Interviewer: The target is an RxLR effector protein: MAKKTPMQRVKEEYGSKEALAEKVLGVLDRPEDEEAVAAFENNVKTMSNRKLLRLWDAHQLMTSKFGTKAKLVDAITNARFKGGNEDYARKLGTFTLPRLLDVARQHNLIKISELPRL

The starting nanobody, numbered sequentially along its chain: QVQLVESGGGLVQAGGSLRLSCAASGSTSNIDIMGWYRQAPGKQRELVAAINLFGITAYADSVKGRFTISRDNAKNTVYLQMNSLKPGDTAVYYCNLELDPEGGYSEYWGQGTQVTVSS

In silico complex, binder last:
Amino acid sequence: MAKKTPMQRVKEEYGSKEALAEKVLGVLDRPEDEEAVAAFENNVKTMSNRKLLRLWDAHQLMTSKFGTKAKLVDAITNARFKGGNEDYARKLGTFTLPRLLDVARQHNLIKISELPRL
Amino acid sequence: QVQLVESGGGLVQAGGSLRLSCAASGSTSNIDIMGWYRQAPGKQRELVAAINLFGITAYADSVKGRFTISRDNAKNTVYLQMNSLKPGDTAVYYCNLELDPEGGYSEYWGQGTQVTVSS
């Protein structure tokens, strides 16, 4: 069976790109600065279907395997640094979830087959 | 390829301020994270501040409240405003840029700019 295109998947599973973008906006970390919030929202609303699906699928996987972003960050940090590393954990906090999950895969915390694919 | 050009370093007295700039040029279409690291003689390079494409920031504890990172996505430029500088802030400061290309990530470093804080 041929793999669905991003557009087909968004239409079938979420109804529209706009609907998916709203779901993604609801789960991403938000900047604290009011002026940055407007730019953040515009960035998400203008993303391609592929990029929106990548972010949403990563959030679902993170929740399923780790529960929260903080727990995912802790797992990666402890895999790389015995006893932790606060500076590294802070840097990881700026990563998007797809990137965090790829780092987790590099440390064998998840399998490559579990990563979202399009 | 991406090229990074840092500017704004120099000699300043304790309590003073400096503003570092780093402009990215070349293949910059997928910039994700921009940041600043520093390395003092005999020490490991350490994170100072980072900012992602959504404006989420991280700061080393030693600079919180004194340093502010910002970015201008139209110019592919990241800034570090450094206030209330201390002699312990003396280091070479490196700009760092991380791309988010589909299927992998790339990382680029500037050549570094010296910041010297005299007592």
């Amino acid at each position: 069976m041929a793999k669905k295109t991003p557009m087909q998947r968004v239409k079938e599973e979420y109804g529209s790109k706009e609907a998916l973008a709203e779901k993604v906006l609801g789960v991403l970390d938000r900047p604290e600065d009011e002026e940055a919030v407007a730019a953040f929202e515009n960035n998400v609303k203008t993303m391609s279907n592929r990029k929106l699906l990548r972010l949403w699928d990563a959030h679902q996987l993170m929740t399923s395997k780790f529960g929260t972003k903080a727990k995912l960050v802790d797992a990666i940090t402890n895999a790389r640094f015995k006893g932790g590393n606060e500076d590294y954990a802070r840097k990881l906090g700026t990563f998007t979830l797809p990137r965090l999950l790829d780092v987790a895969r590099q440390h064998n915390l998840i399998k490559i087959s579990e990563l979202p694919r399009l | 390829q991406v090229q990074l050009v840092e500017s704004g370093g120099g000699l300043v007295q304790a309590g003073g301020s400096l503003r570092l700039s780093c402009a990215a040029s070349g293949s910059t279409s997928n910039i994700d994270i921009m940041g600043w690291y520093r390395q003092a003689p005999g020490k490991q390079r350490e994170l100072v501040a980072a900012i992602n494409l959504f404006g989420i920031t991280a700061y080393a504890d030693s600079v919180k409240g004194r340093f502010t990172i910002s970015r201008d996505n139209a110019k592919n430029t990241v800034y570090l405003q450094m206030n209330s500088l201390k002699p312990g802030d003396t280091a070479v400061y490196y700009c760092n840029l991380e791309l988010d290309p589909e299927g992998g990530y790339s990382e680029y470093w500037g050549q570094g700019t010296q910041v010297t804080v005299s007592s």

Designer: All structures and outcomes here come from computer modelling, and real binding may differ.

Interviewer: Briefly, what does D32->E/E98->K do to binding?

Designer: It greatly impairs predicted binding. The binder's E98, in CDR3, forms salt bridges with the target's K91 and R99, while D32 in CDR1 only grazes the target. The variant has no reliable pose, but lysine facing two positive side chains would plausibly be repelled.

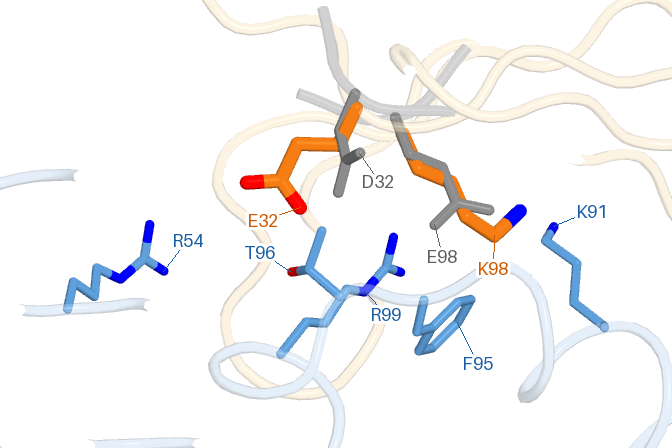
D32->E/E98->K overlaid on the parent's pose near target K91, T96 and R99, with old side chains gray, new ones orange and target residues blue. In every panel, a dashed line is a polar contact in that particular model; the text counts only contacts that most of the models share.

Interviewer: Is F54->Y/T57->D favourable or unfavourable?

Designer: Strongly unfavourable in the model. Both lie in CDR2, where F54 rests against the target's L28, F40, N43 and M47, and T57 hardly reaches its T94. A hydroxyl may suit that largely oily patch poorly, though without a trustworthy pose I can't separate the substitutions.

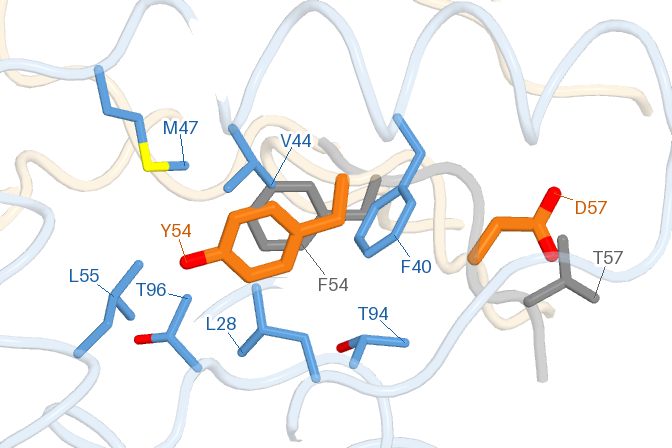
F54->Y/T57->D with target L28, F40, M47 and T94.

Interviewer: Would dropping F54->Y/Y59->I mean missing a better binder?

Designer: No, predicted binding declines. The binder's Y59 only brushes the target's R90, and again the pose is uncertain. Tyrosine at 54 is common to both losses, making it the likelier cause.

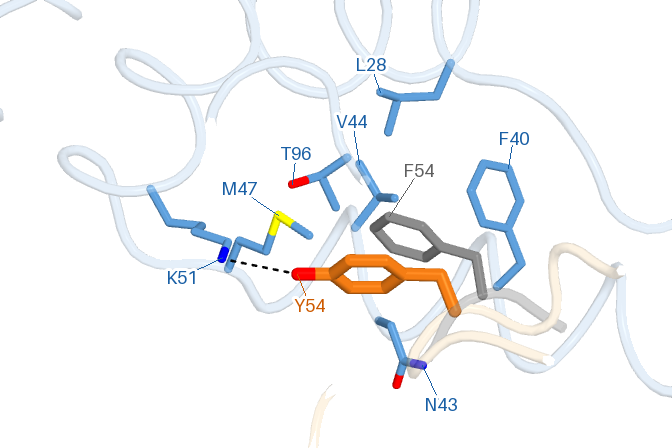
F54->Y with target L28, F40, N43 and M47.

Interviewer: Does E98->Q/E102->D loosen the binder's hold?

Designer: No, the predicted hold is about the same. Q98 gives up both salt bridges but hydrogen-bonds to the target's R99, and CDR3 residue 102 loses its bridge to the target's R50. A neutral polar residue at 98 therefore seems tolerable.

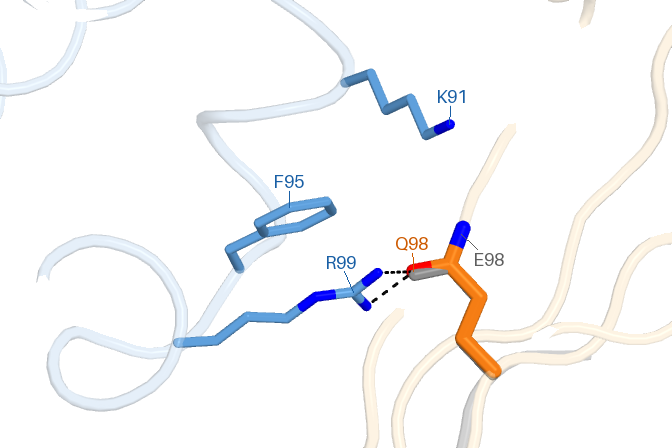
E98->Q with target K91, F95 and R99.

Interviewer: And the effect of D32->E/T57->I?

Designer: It greatly improves predicted binding, and becomes the parent. Glutamate, one carbon longer than aspartate, hydrogen-bonds to the target's T96, which D32 scarcely touched. I57 stays as marginal to the target's T94 as threonine was. The contacts point toward E32, but neither substitution is tested alone.

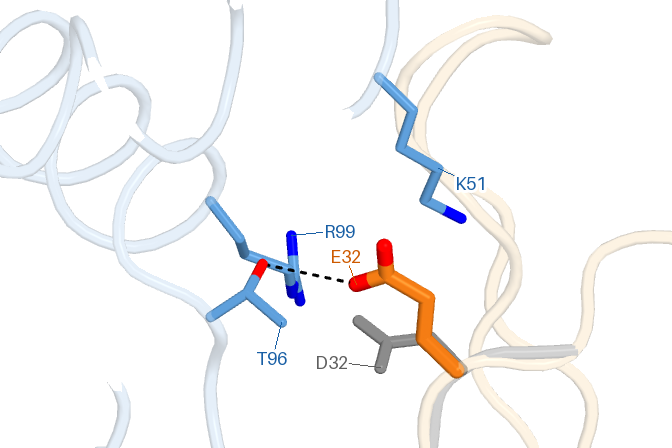
D32->E with target K51, T96 and R99.

Interviewer: Is P101->D favourable?

Designer: Yes, it is predicted to be favourable and is carried forward. Proline barely meets the target's R54, and aspartate makes no lasting contact. However, the binder's Y105 gains a hydrogen bond to R54 as its E102 lets go of that residue. Removing proline may let CDR3 settle differently, and extra negative charge may suit this basic surface.

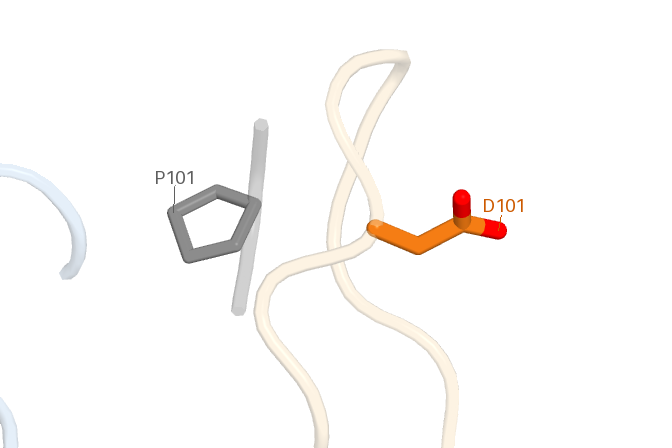
P101->D, with the old binder overlaid on the new pose and no target residue near enough to draw.

Interviewer: Is N52->D worth keeping?

Designer: No, predicted binding falls sharply. N52 in CDR2 lies against the target's T94 and hydrogen-bonds to its backbone. No dependable pose emerges for aspartate, which is similar in shape but charged and lacks the amide's hydrogen donor, so that bond probably matters.

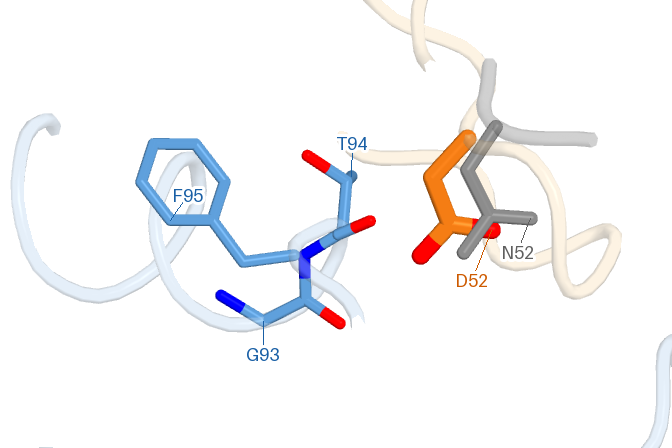
N52->D overlaid on the parent's pose beside target G93, T94 and F95.

Interviewer: Does L53->F/F54->E weaken the hold?

Designer: Yes, the modelled hold is far weaker. In the parent, L53 bonds through its backbone to the target's N43, and F54's patch now includes V44. The variant can't be placed confidently. Burying a charge among hydrophobic residues is probably costly, though the bulkier F53 may contribute.

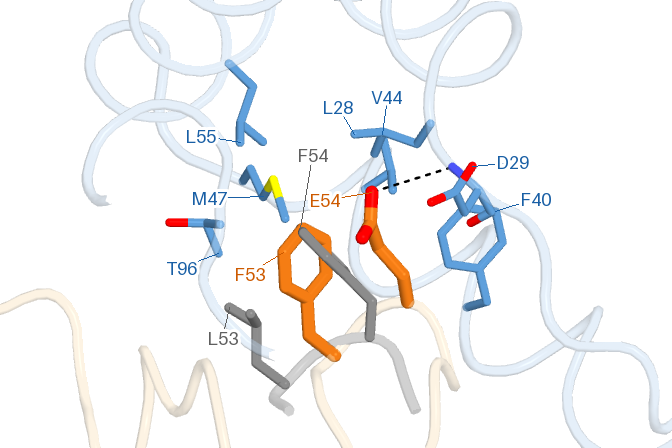
L53->F/F54->E with target L28, F40, V44 and M47.

Interviewer: What does I57->M/D100->P do?

Designer: It severely impairs predicted binding. Residue 57 remains peripheral, while in CDR3 the salt bridge from D100 to the target's R54 becomes mere packing. Proline removes a charge and constrains the loop, either of which could hurt. The binder's N52 and F54 also lose some packing.

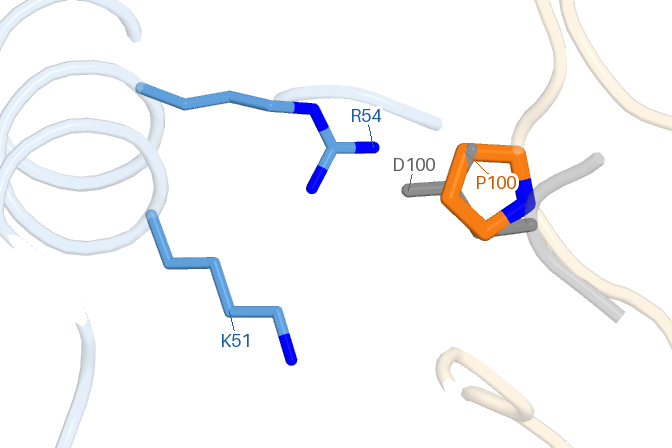
D100->P with target K51 and R54.

Interviewer: Favourable or unfavourable: I33->N?

Designer: Neither; it looks neutral in the model, so the parent stays. I33 in CDR1 rests on the target's T94 and F95. Asparagine keeps the F95 contact and hydrogen-bonds to T94, apparently making up for the lost hydrophobic surface.

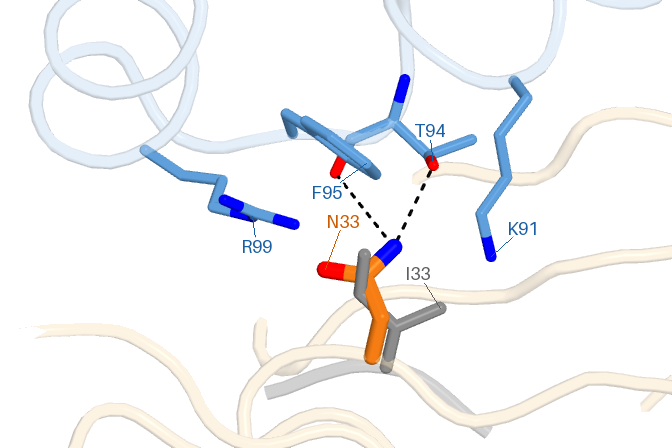
I33->N with target K91, T94 and F95.

Interviewer: Would skipping E102->D/G104->D cost us a better binder?

Designer: Yes, it is expected to bind better, and becomes the parent. Neither CDR3 position had a stable contact. Now the binder's D102 packs against the target's R50 and forms a salt bridge with it, while D104 still makes no steady contact. The binder's E32 also gains a bridge to the target's R99, and Y105 adds contacts with the target's P98 and D102. The benefit may be spread across the loops.

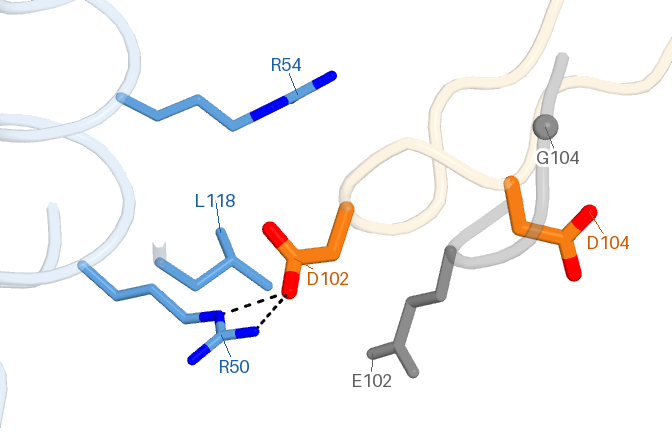
E102->D/G104->D with target R50, R54 and L118.

Interviewer: Does reverting with D102->E reduce the hold?

Designer: No, the predicted hold barely changes. Glutamate loses the bridge and only skims the target's R50 and R54. That bridge seems dispensable, hinting that D104 contributes to the previous gain, perhaps through charge or loop shape.

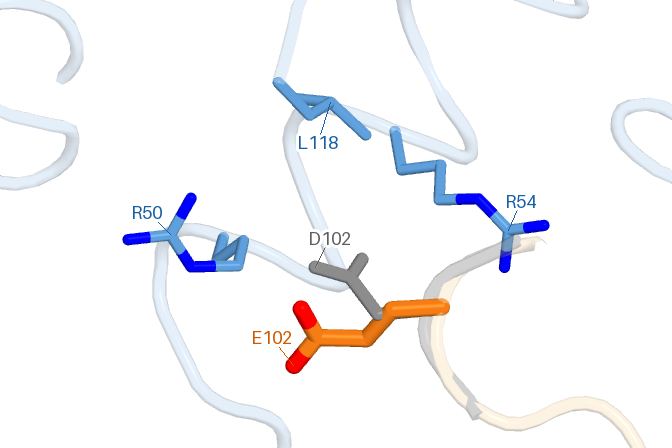
D102->E with target R50, R54 and L118.

Interviewer: Briefly, A50->T/D102->G?

Designer: It impairs predicted binding. In CDR2, A50 packs against the target's K91, whereas threonine hydrogen-bonds to T94 instead, and the binder's L47 loses K91 too. Glycine gives up the R50 bridge and may make CDR3 floppier. Either substitution could be responsible.

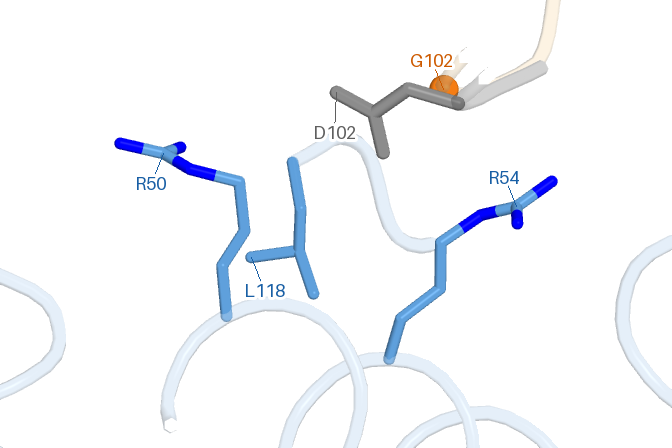
D102->G with target R50, R54 and L118.

Interviewer: Which way does E32->T/I56->W go?

Designer: It is unfavourable in the prediction. The short threonine loses E32's bonds to the target's T96 and R99. In CDR2, I56 lies along the target's D29, R30 and P31 loop; the bulkier tryptophan keeps only D29 and shifts toward G93 and T94. Both losses could count.

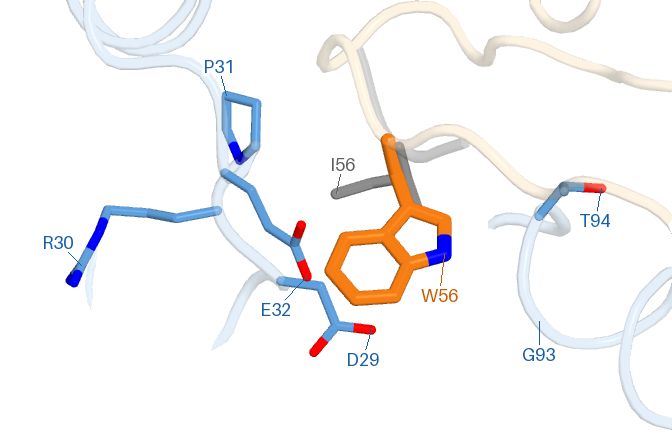
I56->W with target D29, R30, P31, G93 and T94.

Interviewer: Would leaving out D102->E/Y105->D mean missing an improvement?

Designer: No, predicted binding drops steeply. Y105 hydrogen-bonds to the target's R54 and the backbone of P98 and R99, and packs against its R99 and D102. Aspartate offers only a salt bridge to R99. Since D102->E alone is neutral, and here even bridges to R50 and R54, losing the tyrosine is the likely cause.

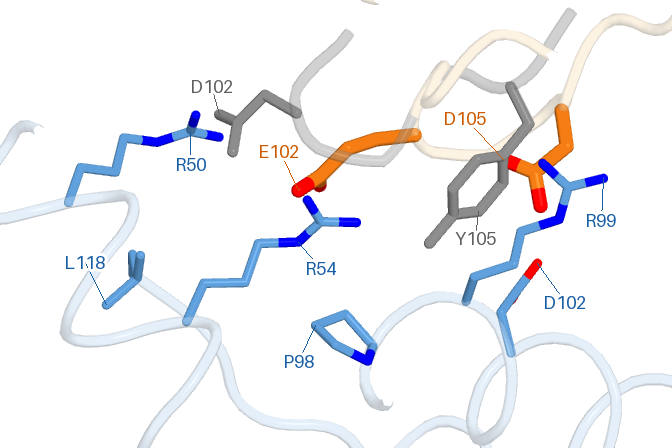
D102->E/Y105->D with target R50, R54, P98, R99 and D102.

Interviewer: Does F54->V/E98->D lessen the hold?

Designer: Yes, the computed hold is much reduced. D98 keeps the bridges to the target's K91 and R99, but valine reaches only F40 in the patch that phenylalanine covered. This suggests that position 54 needs size as well as hydrophobicity, although the binder's E32 also loses bonds to the target's T96 and R99.

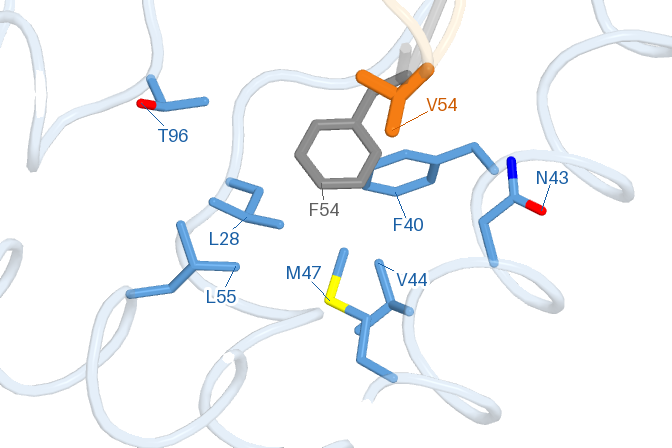
F54->V with target L28, F40, V44 and M47.

Interviewer: What about Y105->W?

Designer: It impairs predicted binding. Tryptophan still packs against the target's P98 and R99 but makes none of tyrosine's hydrogen bonds, and the binder's E32 swaps its bridge from the target's R99 to K51. An aromatic ring alone appears insufficient here.

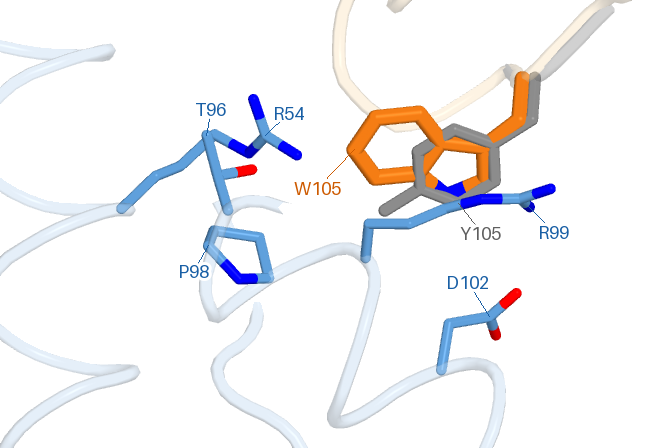
Y105->W with target R54, P98, R99 and D102.

Interviewer: Is D102->Y favourable or unfavourable?

Designer: Neither; it is predicted to be about neutral. Tyrosine trades the salt bridge for a hydrogen bond to the target's S48 and packing along R50, K51 and R54, apparently an even exchange.

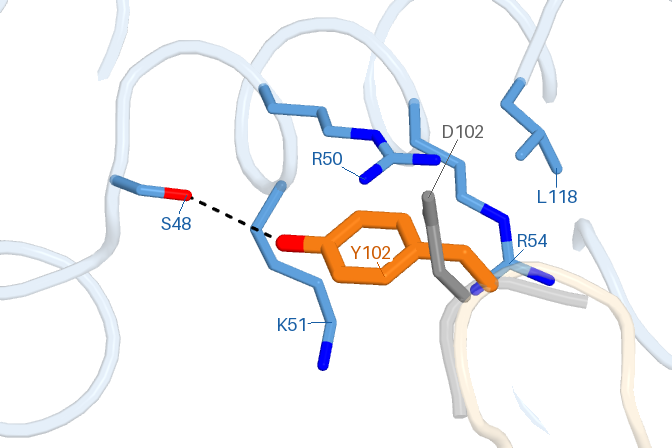
D102->Y with target S48, R50, K51 and R54.

Interviewer: Which design is best overall?

Designer: The one carrying D32->E/T57->I/P101->D/E102->D/G104->D, which has a confidently modelled interface and is predicted to bind far better than the start: QVQLVESGGGLVQAGGSLRLSCAASGSTSNIEIMGWYRQAPGKQRELVAAINLFGIIAYADSVKGRFTISRDNAKNTVYLQMNSLKPGDTAVYYCNLELDDDGDYSEYWGQGTQVTVSS

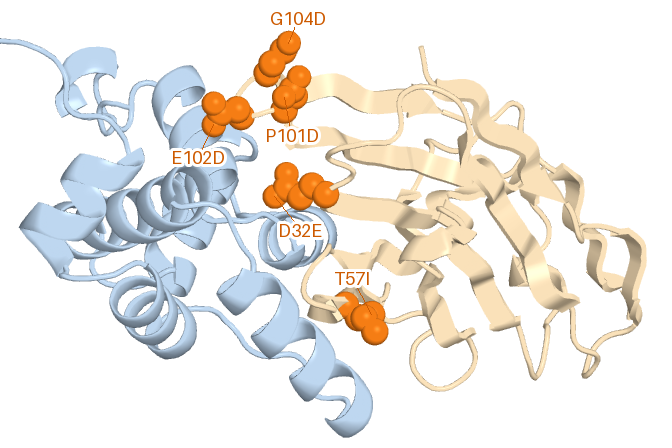
The final complex, with the target pale blue, the binder pale orange and side chains that differ from the start as orange spheres.

Interviewer: What does this target want from a binder?

Designer: The predictions favour phenylalanine at binder position 54, against the target's L28, F40, V44 and M47, and asparagine at 52, bonded to the T94 backbone. They favour tyrosine at 105, which combines packing with hydrogen bonds around the target's R54, P98 and R99.

They also favour acidic side chains near the target's basic residues: E32 reaching T96 and R99, E98 by K91 and R99, and D100 by R54. Extra aspartates at binder positions 101 and 104 accompany gains without steady contacts. There is latitude at 33 and 102, and glutamine seems acceptable at 98.

The clearest things to avoid are aspartate at 52 and replacing Y105. On evidence from paired substitutions, the predictions also argue against a smaller or more polar residue at 54, lysine at 98 and proline at 100.